The starting design is an antibody Fv set against a bacterial DUF951 domain-containing protein.

Target sequence: MPVPFEVGDIVRLKKQHPCGSQEWEVLRIGADFRLKCLGCGHQVMMARKLVEKNTRGIRKQSDE

Starting design: VH: EVKLEESGGGLVQPGGSMKLSCVASRFPITDMDINWVRQSPEKGLEWVAQIKPKRDNYATHYAESVKGRFTISRDDSKSSVYLQMNNLRAEDTGIYYCTGTEFINWGQGTLVTVSA VL: DIVMTQAAPSVPVTPGESVSISCRSSKSVKKPKGWNQLYWFLQRPGQSPQLLIYRGSLRLSGVPDRFSGSGSGTAFTLRISRVEAEDVGVYYCMQALEYPYTFGAGTKLELK

In silico complex, binder last:
Amino acid sequence: MPVPFEVGDIVRLKKQHPCGSQEWEVLRIGADFRLKCLGCGHQVMMARKLVEKNTRGIRKQSDE
Amino acid sequence: EVKLEESGGGLVQPGGSMKLSCVASRFPITDMDINWVRQSPEKGLEWVAQIKPKRDNYATHYAESVKGRFTISRDDSKSSVYLQMNNLRAEDTGIYYCTGTEFINWGQGTLVTVSA
Amino acid sequence: DIVMTQAAPSVPVTPGESVSISCRSSKSVKKPKGWNQLYWFLQRPGQSPQLLIYRGSLRLSGVPDRFSGSGSGTAFTLRISRVEAEDVGVYYCMQALEYPYTFGAGTKLELK
Repeated sequence: MPVPFEVGDIVRLKKQHPCGSQEWEVLRIGADFRLKCLGCGHQVMMARKLVEKNTRGIRKQSDE
Repeated sequence: EVKLEESGGGLVQPGGSMKLSCVASRFPITDMDINWVRQSPEKGLEWVAQIKPKRDNYATHYAESVKGRFTISRDDSKSSVYLQMNNLRAEDTGIYYCTGTEFINWGQGTLVTVSA
Repeated sequence: DIVMTQAAPSVPVTPGESVSISCRSSKSVKKPKGWNQLYWFLQRPGQSPQLLIYRGSLRLSGVPDRFSGSGSGTAFTLRISRVEAEDVGVYYCMQALEYPYTFGAGTKLELK
């Protein structure tokens, strides 16, 4: 079930952020991810395991 | 869901000054970019200014047509962003909107009329 | 400044038809190895602009799936399938790659 996350991906998380958005841009990947809420700009650090568990969709940027 | 509301518009003579406010409710603006966008029949939609959050050192950016005359500022403790407009010209007439991160949330707009 | 061109100032439609609205930029609005910095808005009569599509192709949550964005670089299309009466208004594209951010002149969608 591993999903290859990349910096720049937009992930939709299970819970809606209080600002109204469910979508987060991945700014950094590792044991912890840095995510930026697209609705309000808030940034959080979230453990990889929690990102993997709570992600309900991933939108990938195009290389071309 | 964050709600933005503009206020402070009205009638002003050329050369005058006016200060617009954008107040956020239902969620703080602390991490948000805030932009002012204006709309007129002659020029359509026109981006005016932006202020970035504290994380980005409150950096500001302006359209060339307003640089030196307009100042954008914010007070996060009041969930507010301001646009101080000096030396107003007829071409500054329009509806002024504030809009948030990724242009998702827009206020209702406030009308500024610059007329002799 | 990046010039955004919407060649059609208006498009008449009948409810149920599909339409496409074009937007071109004078310079690529795609970040290297990144997203297109292109946005589509609808402004209904008497209302503020509302975001439909961001980053070229990403539909905002709550926007009906009959709206879709496509294209990359300098040429973008907003497609509206099975147009409804509530879709009437003016559609704008905007680039946010570099300051100043710039809008197209708009394309008005009108009922026949």

Binder residues carry H: or L: for the heavy or light chain, target residues have no prefix, and numbering is sequential along each chain. In the heavy chain, H:Phe27 rests against His17, Pro18, Cys19 and Cys40, while H:Asp31 and CDR-H3 meet the stretch from Leu38 to His42. In the light chain, L:Trp35 lies across Ile10 and Arg59 to Gln61, and the CDR-L2 region reaches Ile10, Glu23 and Glu25.

All structures and effects on binding here are computed judgments from a structure prediction model, not measurements. Each step is compared with the template, the best design up to that point.

## Step 1: CDR-L1

Problem: What does L:Gly34→Ser do at the edge of the interface?

Solution: It is predicted to be tolerated, and the template stays. Glycine only brushes Gln61, and serine brushes Gln61 and Ser62, probably too lightly to matter.

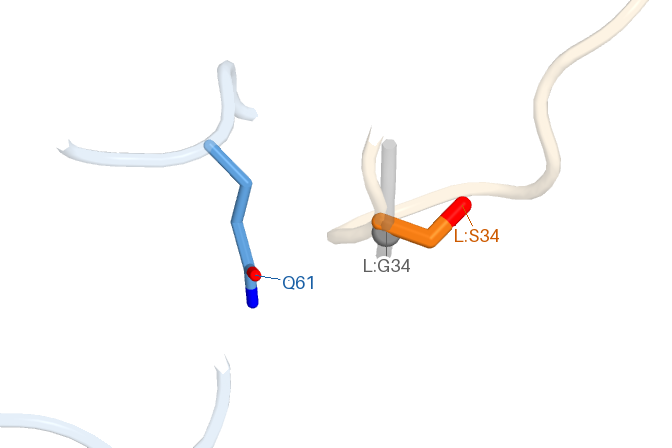
L:Gly34→Ser beside Gln61, with the old residue in gray, the new in orange and the target in blue. The close-ups each come from a single predicted structure, whose polar contacts are dashed; the text goes by what most predictions agree on, which may be fewer bonds.

## Step 2: Two heavy-chain loops

Problem: How does H:Arg55→Tyr + H:Thr101→Leu fare?

Solution: Predicted binding is about the same, so neither is kept. In CDR-H2, tyrosine removes a positive charge near Arg34, keeps the Gln43 contact and hydrogen-bonds to the Gly41 backbone. In CDR-H3, leucine trades Gly39 for Leu38 while still touching Cys40. However, H:Met32 loses its backbone hydrogen bond to Cys40, so gains and losses may cancel.

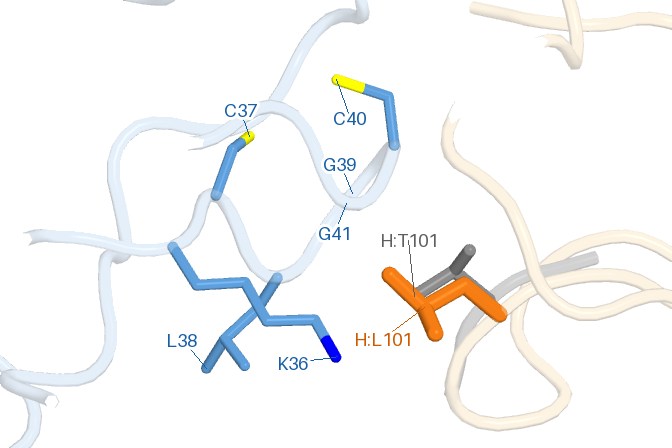
H:Thr101→Leu beside the target stretch from Lys36 to Gly41.

## Step 3: CDR-H2 and CDR-L2

Problem: What follows from H:Arg55→Val + L:Leu58→Tyr?

Solution: Predicted affinity falls, and the pair is dropped. The short valine loses arginine's contact with Gln43. Tyrosine keeps leucine's contact with Arg59 but gives up the nonpolar one with Ile10. Either loss could be responsible.

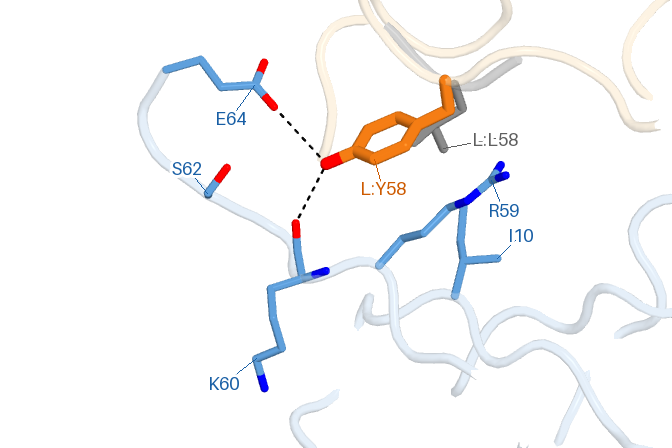
L:Leu58→Tyr near Ile10, Arg59 and Lys60.

## Step 4: Light-chain loop and framework

Problem: What is the effect of L:Gly34→His + L:Tyr54→Asn?

Solution: Together they are predicted to diminish binding, and the template stands. Position L:34 goes from grazing Gln61 to a backbone hydrogen bond with it. At framework position L:54, tyrosine's Glu23 hydrogen bond and Leu38 packing both vanish, and H:Asp31 also leaves Gly41. A small polar side chain may suit Leu38 poorly, though neither substitution is tested alone.

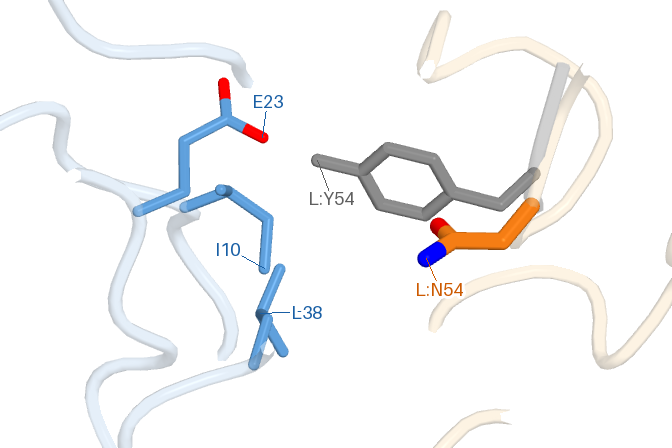
L:Tyr54→Asn with Ile10, Glu23 and Leu38.

## Step 5: CDR-H1

Problem: What happens with H:Asp31→Leu?

Solution: Predicted binding is far weaker, and the variant is discarded. Aspartate lies against Gly41 and His42 and hydrogen-bonds to the latter. With leucine, the model cannot place the binder reliably. Leucine's side chain cannot make that bond, which suggests the site needs a polar partner.

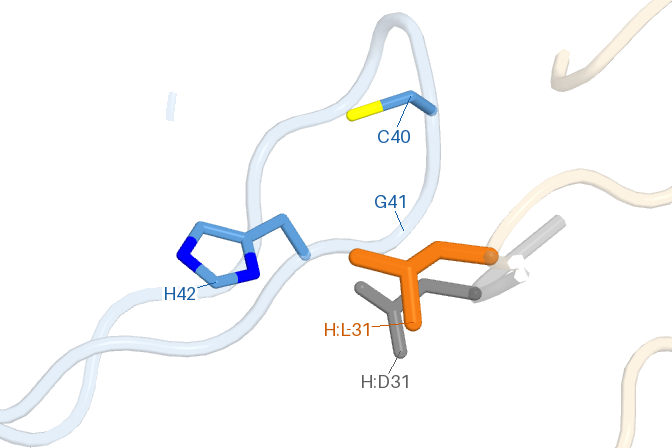
H:Asp31→Leu beside Cys40, Gly41 and His42.

## Step 6: CDR-L2

Problem: How does the interface respond to L:Arg55→Ser?

Solution: The variant is less likely to bind, by the model, and is set aside. Arginine forms a salt bridge with Glu25, whereas the serine design has no dependable pose. Plausibly, serine gives up that interaction and is too small to offer another.

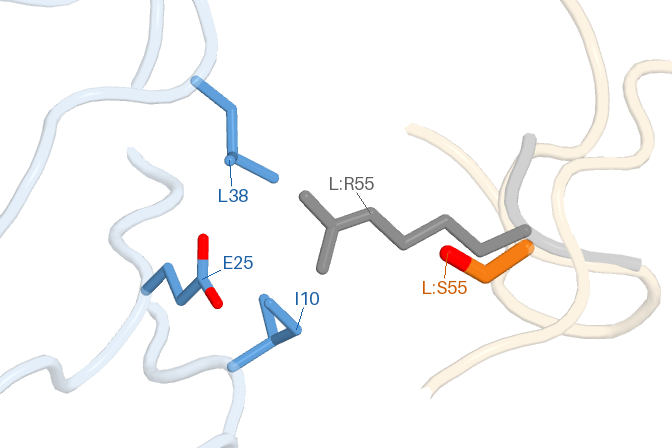
L:Arg55→Ser with Ile10, Glu25 and Leu38.

## Step 7: CDR-H2 and CDR-H3

Problem: What comes of H:Arg55→Lys + H:Phe103→Leu?

Solution: The pair is predicted to be damaging and is not kept. Lysine retains the charge but only grazes Gly41 and Gln43, where arginine packs against Gln43. Neither residue at H:103 makes a lasting target contact, so any effect there is probably indirect, perhaps through loop shape.

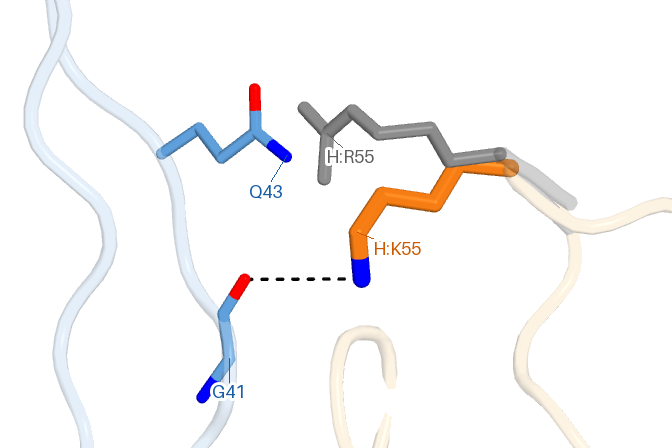
H:Arg55→Lys near Gly41 and Gln43.

## Step 8: CDR-H1 and CDR-H3

Problem: Where does H:Phe27→Trp + H:Thr101→Glu lead?

Solution: Predicted affinity holds roughly level, and the template remains. Tryptophan covers the same residues as phenylalanine, and glutamate adds Gly41 to threonine's Gly39 and Cys40 contacts. H:Arg55 moves away from Arg34 and bonds to the Gly41 backbone, but L:Arg55 nears the like-charged Lys36 and H:Met32 loses its bond to Cys40. These shifts may offset one another.

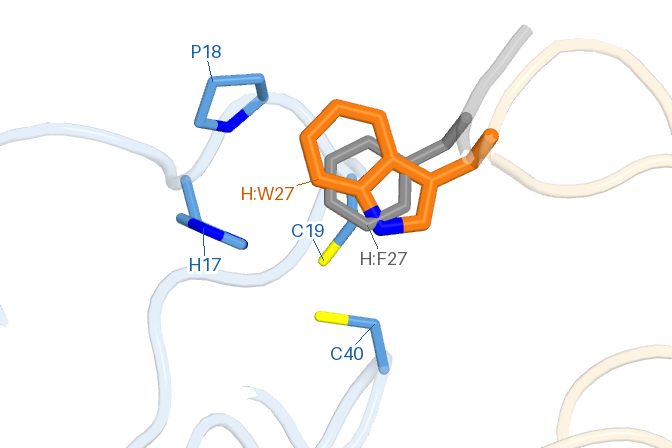
H:Phe27→Trp against His17, Pro18, Cys19 and Cys40.

## Step 9: Heavy position 31

Problem: What does H:Asp31→His do opposite His42?

Solution: Predicted binding is weaker, so aspartate stays. Histidine packs against Gly41 and His42 and hydrogen-bonds to His42, just as aspartate does. The contacts do not explain the decline.

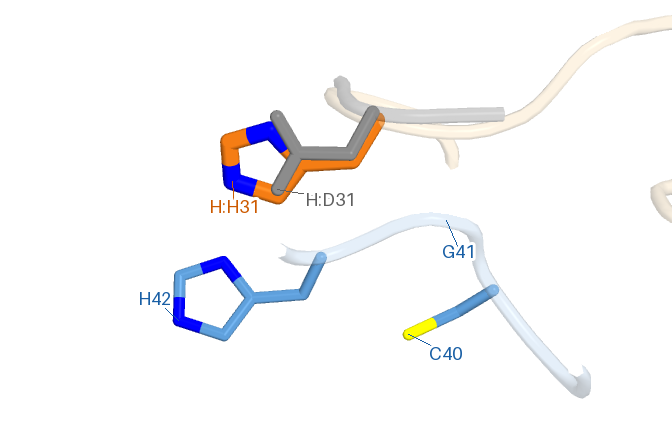
H:Asp31→His beside Cys40, Gly41 and His42.

## Step 10: Light position 55

Problem: What is the result of the charge reversal L:Arg55→Glu?

Solution: Predicted affinity falls steeply, and the substitution is dropped. No trustworthy pose emerges. The salt bridge with Glu25 would give way to two neighboring negative charges, and their repulsion may explain a larger loss than with serine.

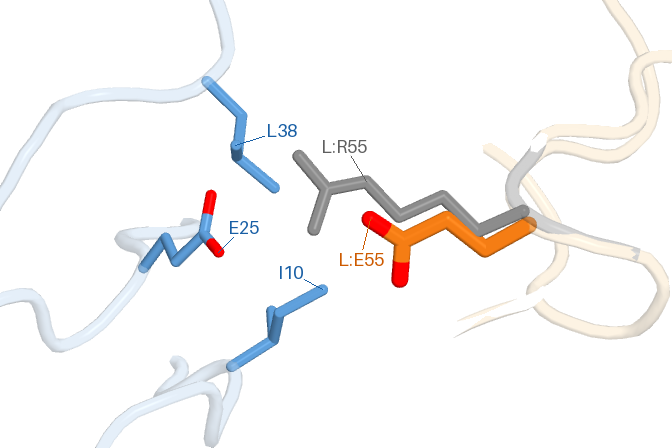
L:Arg55→Glu laid onto the earlier design's pose, with Ile10, Glu25 and Leu38.

## Step 11: Heavy position 27

Problem: Does the added hydroxyl of H:Phe27→Tyr matter?

Solution: It is predicted to be neutral, and phenylalanine stays. Both rings lie against His17, Pro18, Cys19 and Cys40. Taken with step 8, this suggests the patch accepts various aromatic side chains.

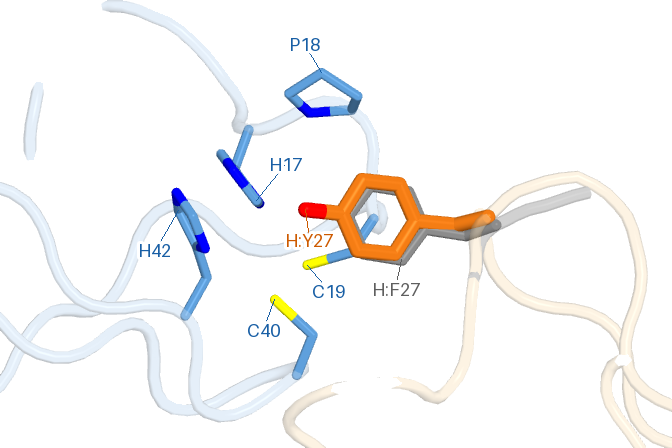
H:Phe27→Tyr with His17, Pro18, Cys19, Cys40 and His42.

## Step 12: CDR-H3 and CDR-L1

Problem: How does the larger, more hydrophobic pair H:Glu102→Trp + L:Gly34→Leu fare?

Solution: The design is far less likely to bind, by the model, and is discarded. In the template, glutamate packs against Leu38 and glycine skims Gln61. The variant's placement is too uncertain to read contacts from. Crowding is possible, but it cannot be pinned on either position.

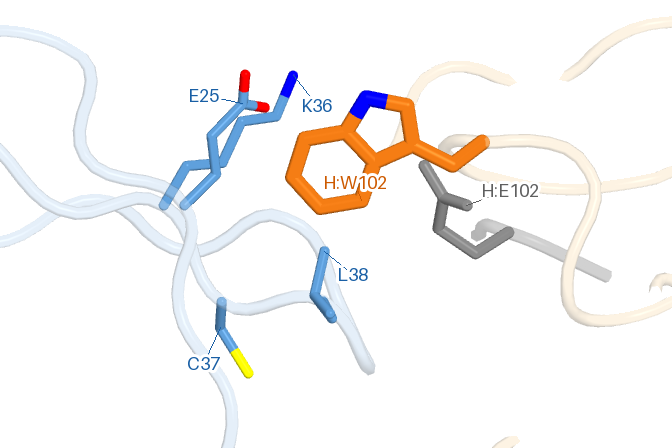
H:Glu102→Trp near Glu25, Lys36, Cys37 and Leu38.

## Step 13: Neighbors in CDR-H3

Problem: What follows from H:Thr101→Pro + H:Glu102→Asn?

Solution: The pair is predicted to boost binding and enters the template. Proline keeps threonine's contacts with Gly39 and Cys40. Asparagine still packs against Leu38 and adds a hydrogen bond to its backbone. H:Ile104 also reaches Leu38, and L:Ser61 bonds to Glu23 as L:Tyr54 lets go of it. Proline may stiffen the loop while asparagine's amide supplies a donor that glutamate lacks, but their contributions cannot be separated.

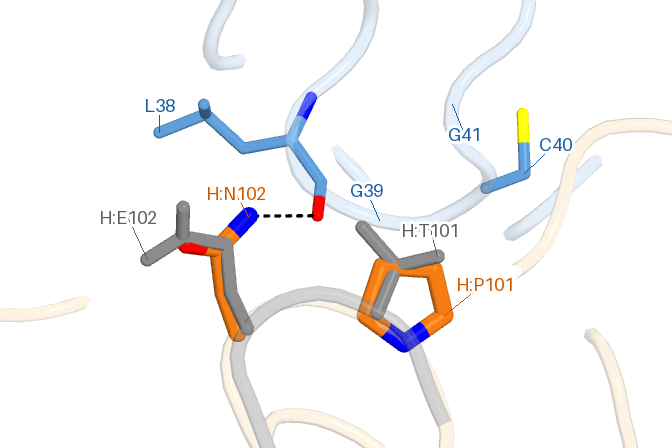
H:Thr101→Pro + H:Glu102→Asn along Leu38, Gly39, Cys40 and Gly41.

## Step 14: A ring in CDR-L2

Problem: What does L:Arg55→Phe do on this template?

Solution: Predicted binding is stronger, and phenylalanine is carried forward. The Glu25 salt bridge goes, and the ring packs against Ile10 instead. L:Tyr54 regains its bond to Glu23, and L:Arg59 makes a backbone hydrogen bond with Arg12. Hydrophobic packing apparently can replace the charge pair, something serine and glutamate were ill equipped to supply on the earlier template.

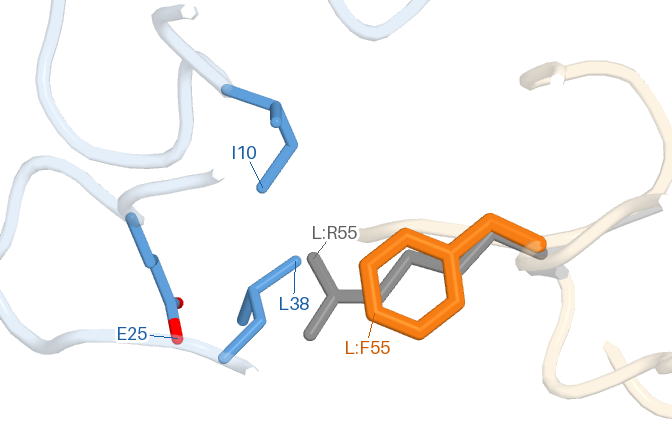
L:Arg55→Phe with Ile10, Glu25 and Leu38.

## Step 15: Heavy position 31 again

Problem: How does H:Asp31→His fare in the current setting?

Solution: This time it is predicted to be tolerated, with no gain, so the template stays. As in step 9, the Gly41 and His42 contacts and the hydrogen bond persist. The differing outcome suggests a dependence on background that these contacts do not reveal.

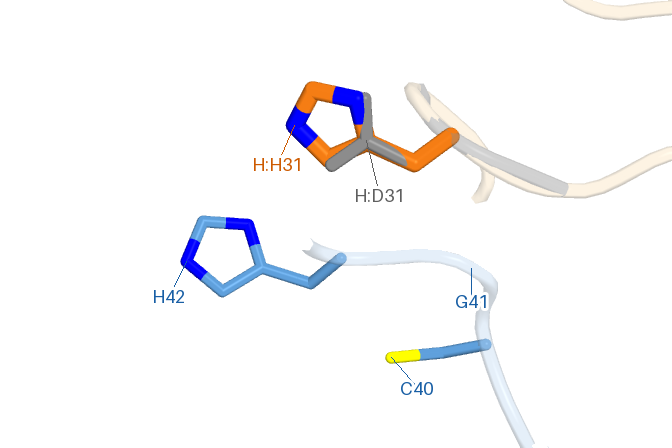
H:Asp31→His with Cys40, Gly41 and His42.

## Step 16: Light framework

Problem: What is the effect of L:Tyr54→Leu?

Solution: Predicted affinity rises, and leucine joins the template. Tyrosine touches Ile10, Glu23 and Leu38 and hydrogen-bonds to Glu23 and Arg59, while leucine keeps only Leu38. Elsewhere, L:Lys33 gains a backbone bond with Gln61, L:Trp35 reaches Glu64 and L:Ser57 bonds to Arg59, although L:Arg59 and L:Ser61 lose bonds to Arg12. Leucine may let the light chain settle differently while preserving the nonpolar contact that asparagine lost in step 4.

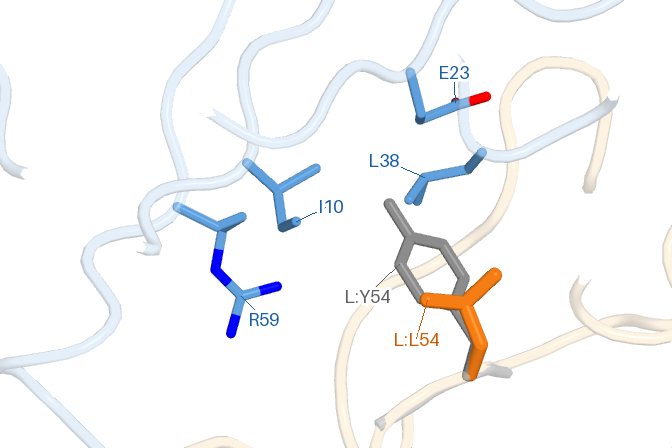
L:Tyr54→Leu with Ile10, Glu23, Leu38 and Arg59.

## The resulting design

The best design carries H:Thr101→Pro + H:Glu102→Asn + L:Tyr54→Leu + L:Arg55→Phe. Its predicted binding is far stronger than the starting design's, and the model has moderate confidence in its interface.

Final design: VH: EVKLEESGGGLVQPGGSMKLSCVASRFPITDMDINWVRQSPEKGLEWVAQIKPKRDNYATHYAESVKGRFTISRDDSKSSVYLQMNNLRAEDTGIYYCTGPNFINWGQGTLVTVSA VL: DIVMTQAAPSVPVTPGESVSISCRSSKSVKKPKGWNQLYWFLQRPGQSPQLLILFGSLRLSGVPDRFSGSGSGTAFTLRISRVEAEDVGVYYCMQALEYPYTFGAGTKLELK

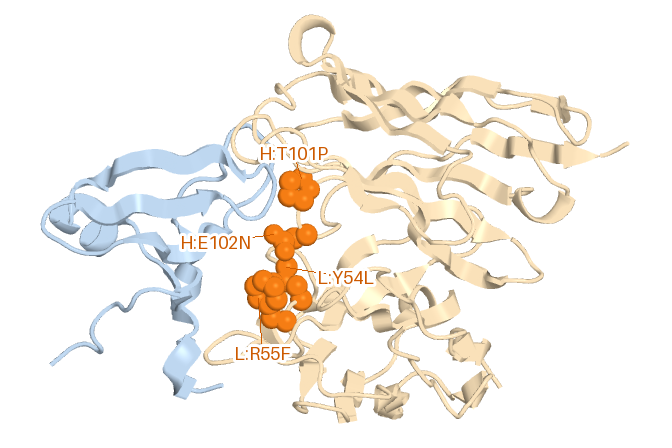
The whole final complex, with the target in pale blue, the binder in pale orange and side chains that differ from the start as orange spheres.

## What this target wants

The predictions favor hydrophobic cover for Ile10 and Leu38. L:Phe55, L:Leu58 and L:Trp35 meet the former, and L:Leu54 and H:Ile104 the latter. They also favor proline at H:101 together with asparagine at H:102, following the backbone from Leu38 to Cys40.

At H:27, an aromatic ring suits the patch around Pro18, Cys19 and Cys40. At H:31, His42 appears to want a hydrogen-bonding partner, most reliably aspartate. Arginine or tyrosine at H:55 maintains contact with Gln43. Polar links complete the modelled interface, with L:Ser61 bonding to Glu23, L:Ser57 to Arg59, and the backbones of H:Glu1 and H:Val2 to Pro18 and Cys19.

The clearest things to avoid, by the model, are leucine at H:31 and glutamate or serine at L:55. Less certain, because they come only in pairs, are the warnings against valine or lysine at H:55, asparagine at L:54, tyrosine at L:58, leucine at H:103, and added bulk at H:102 or L:34.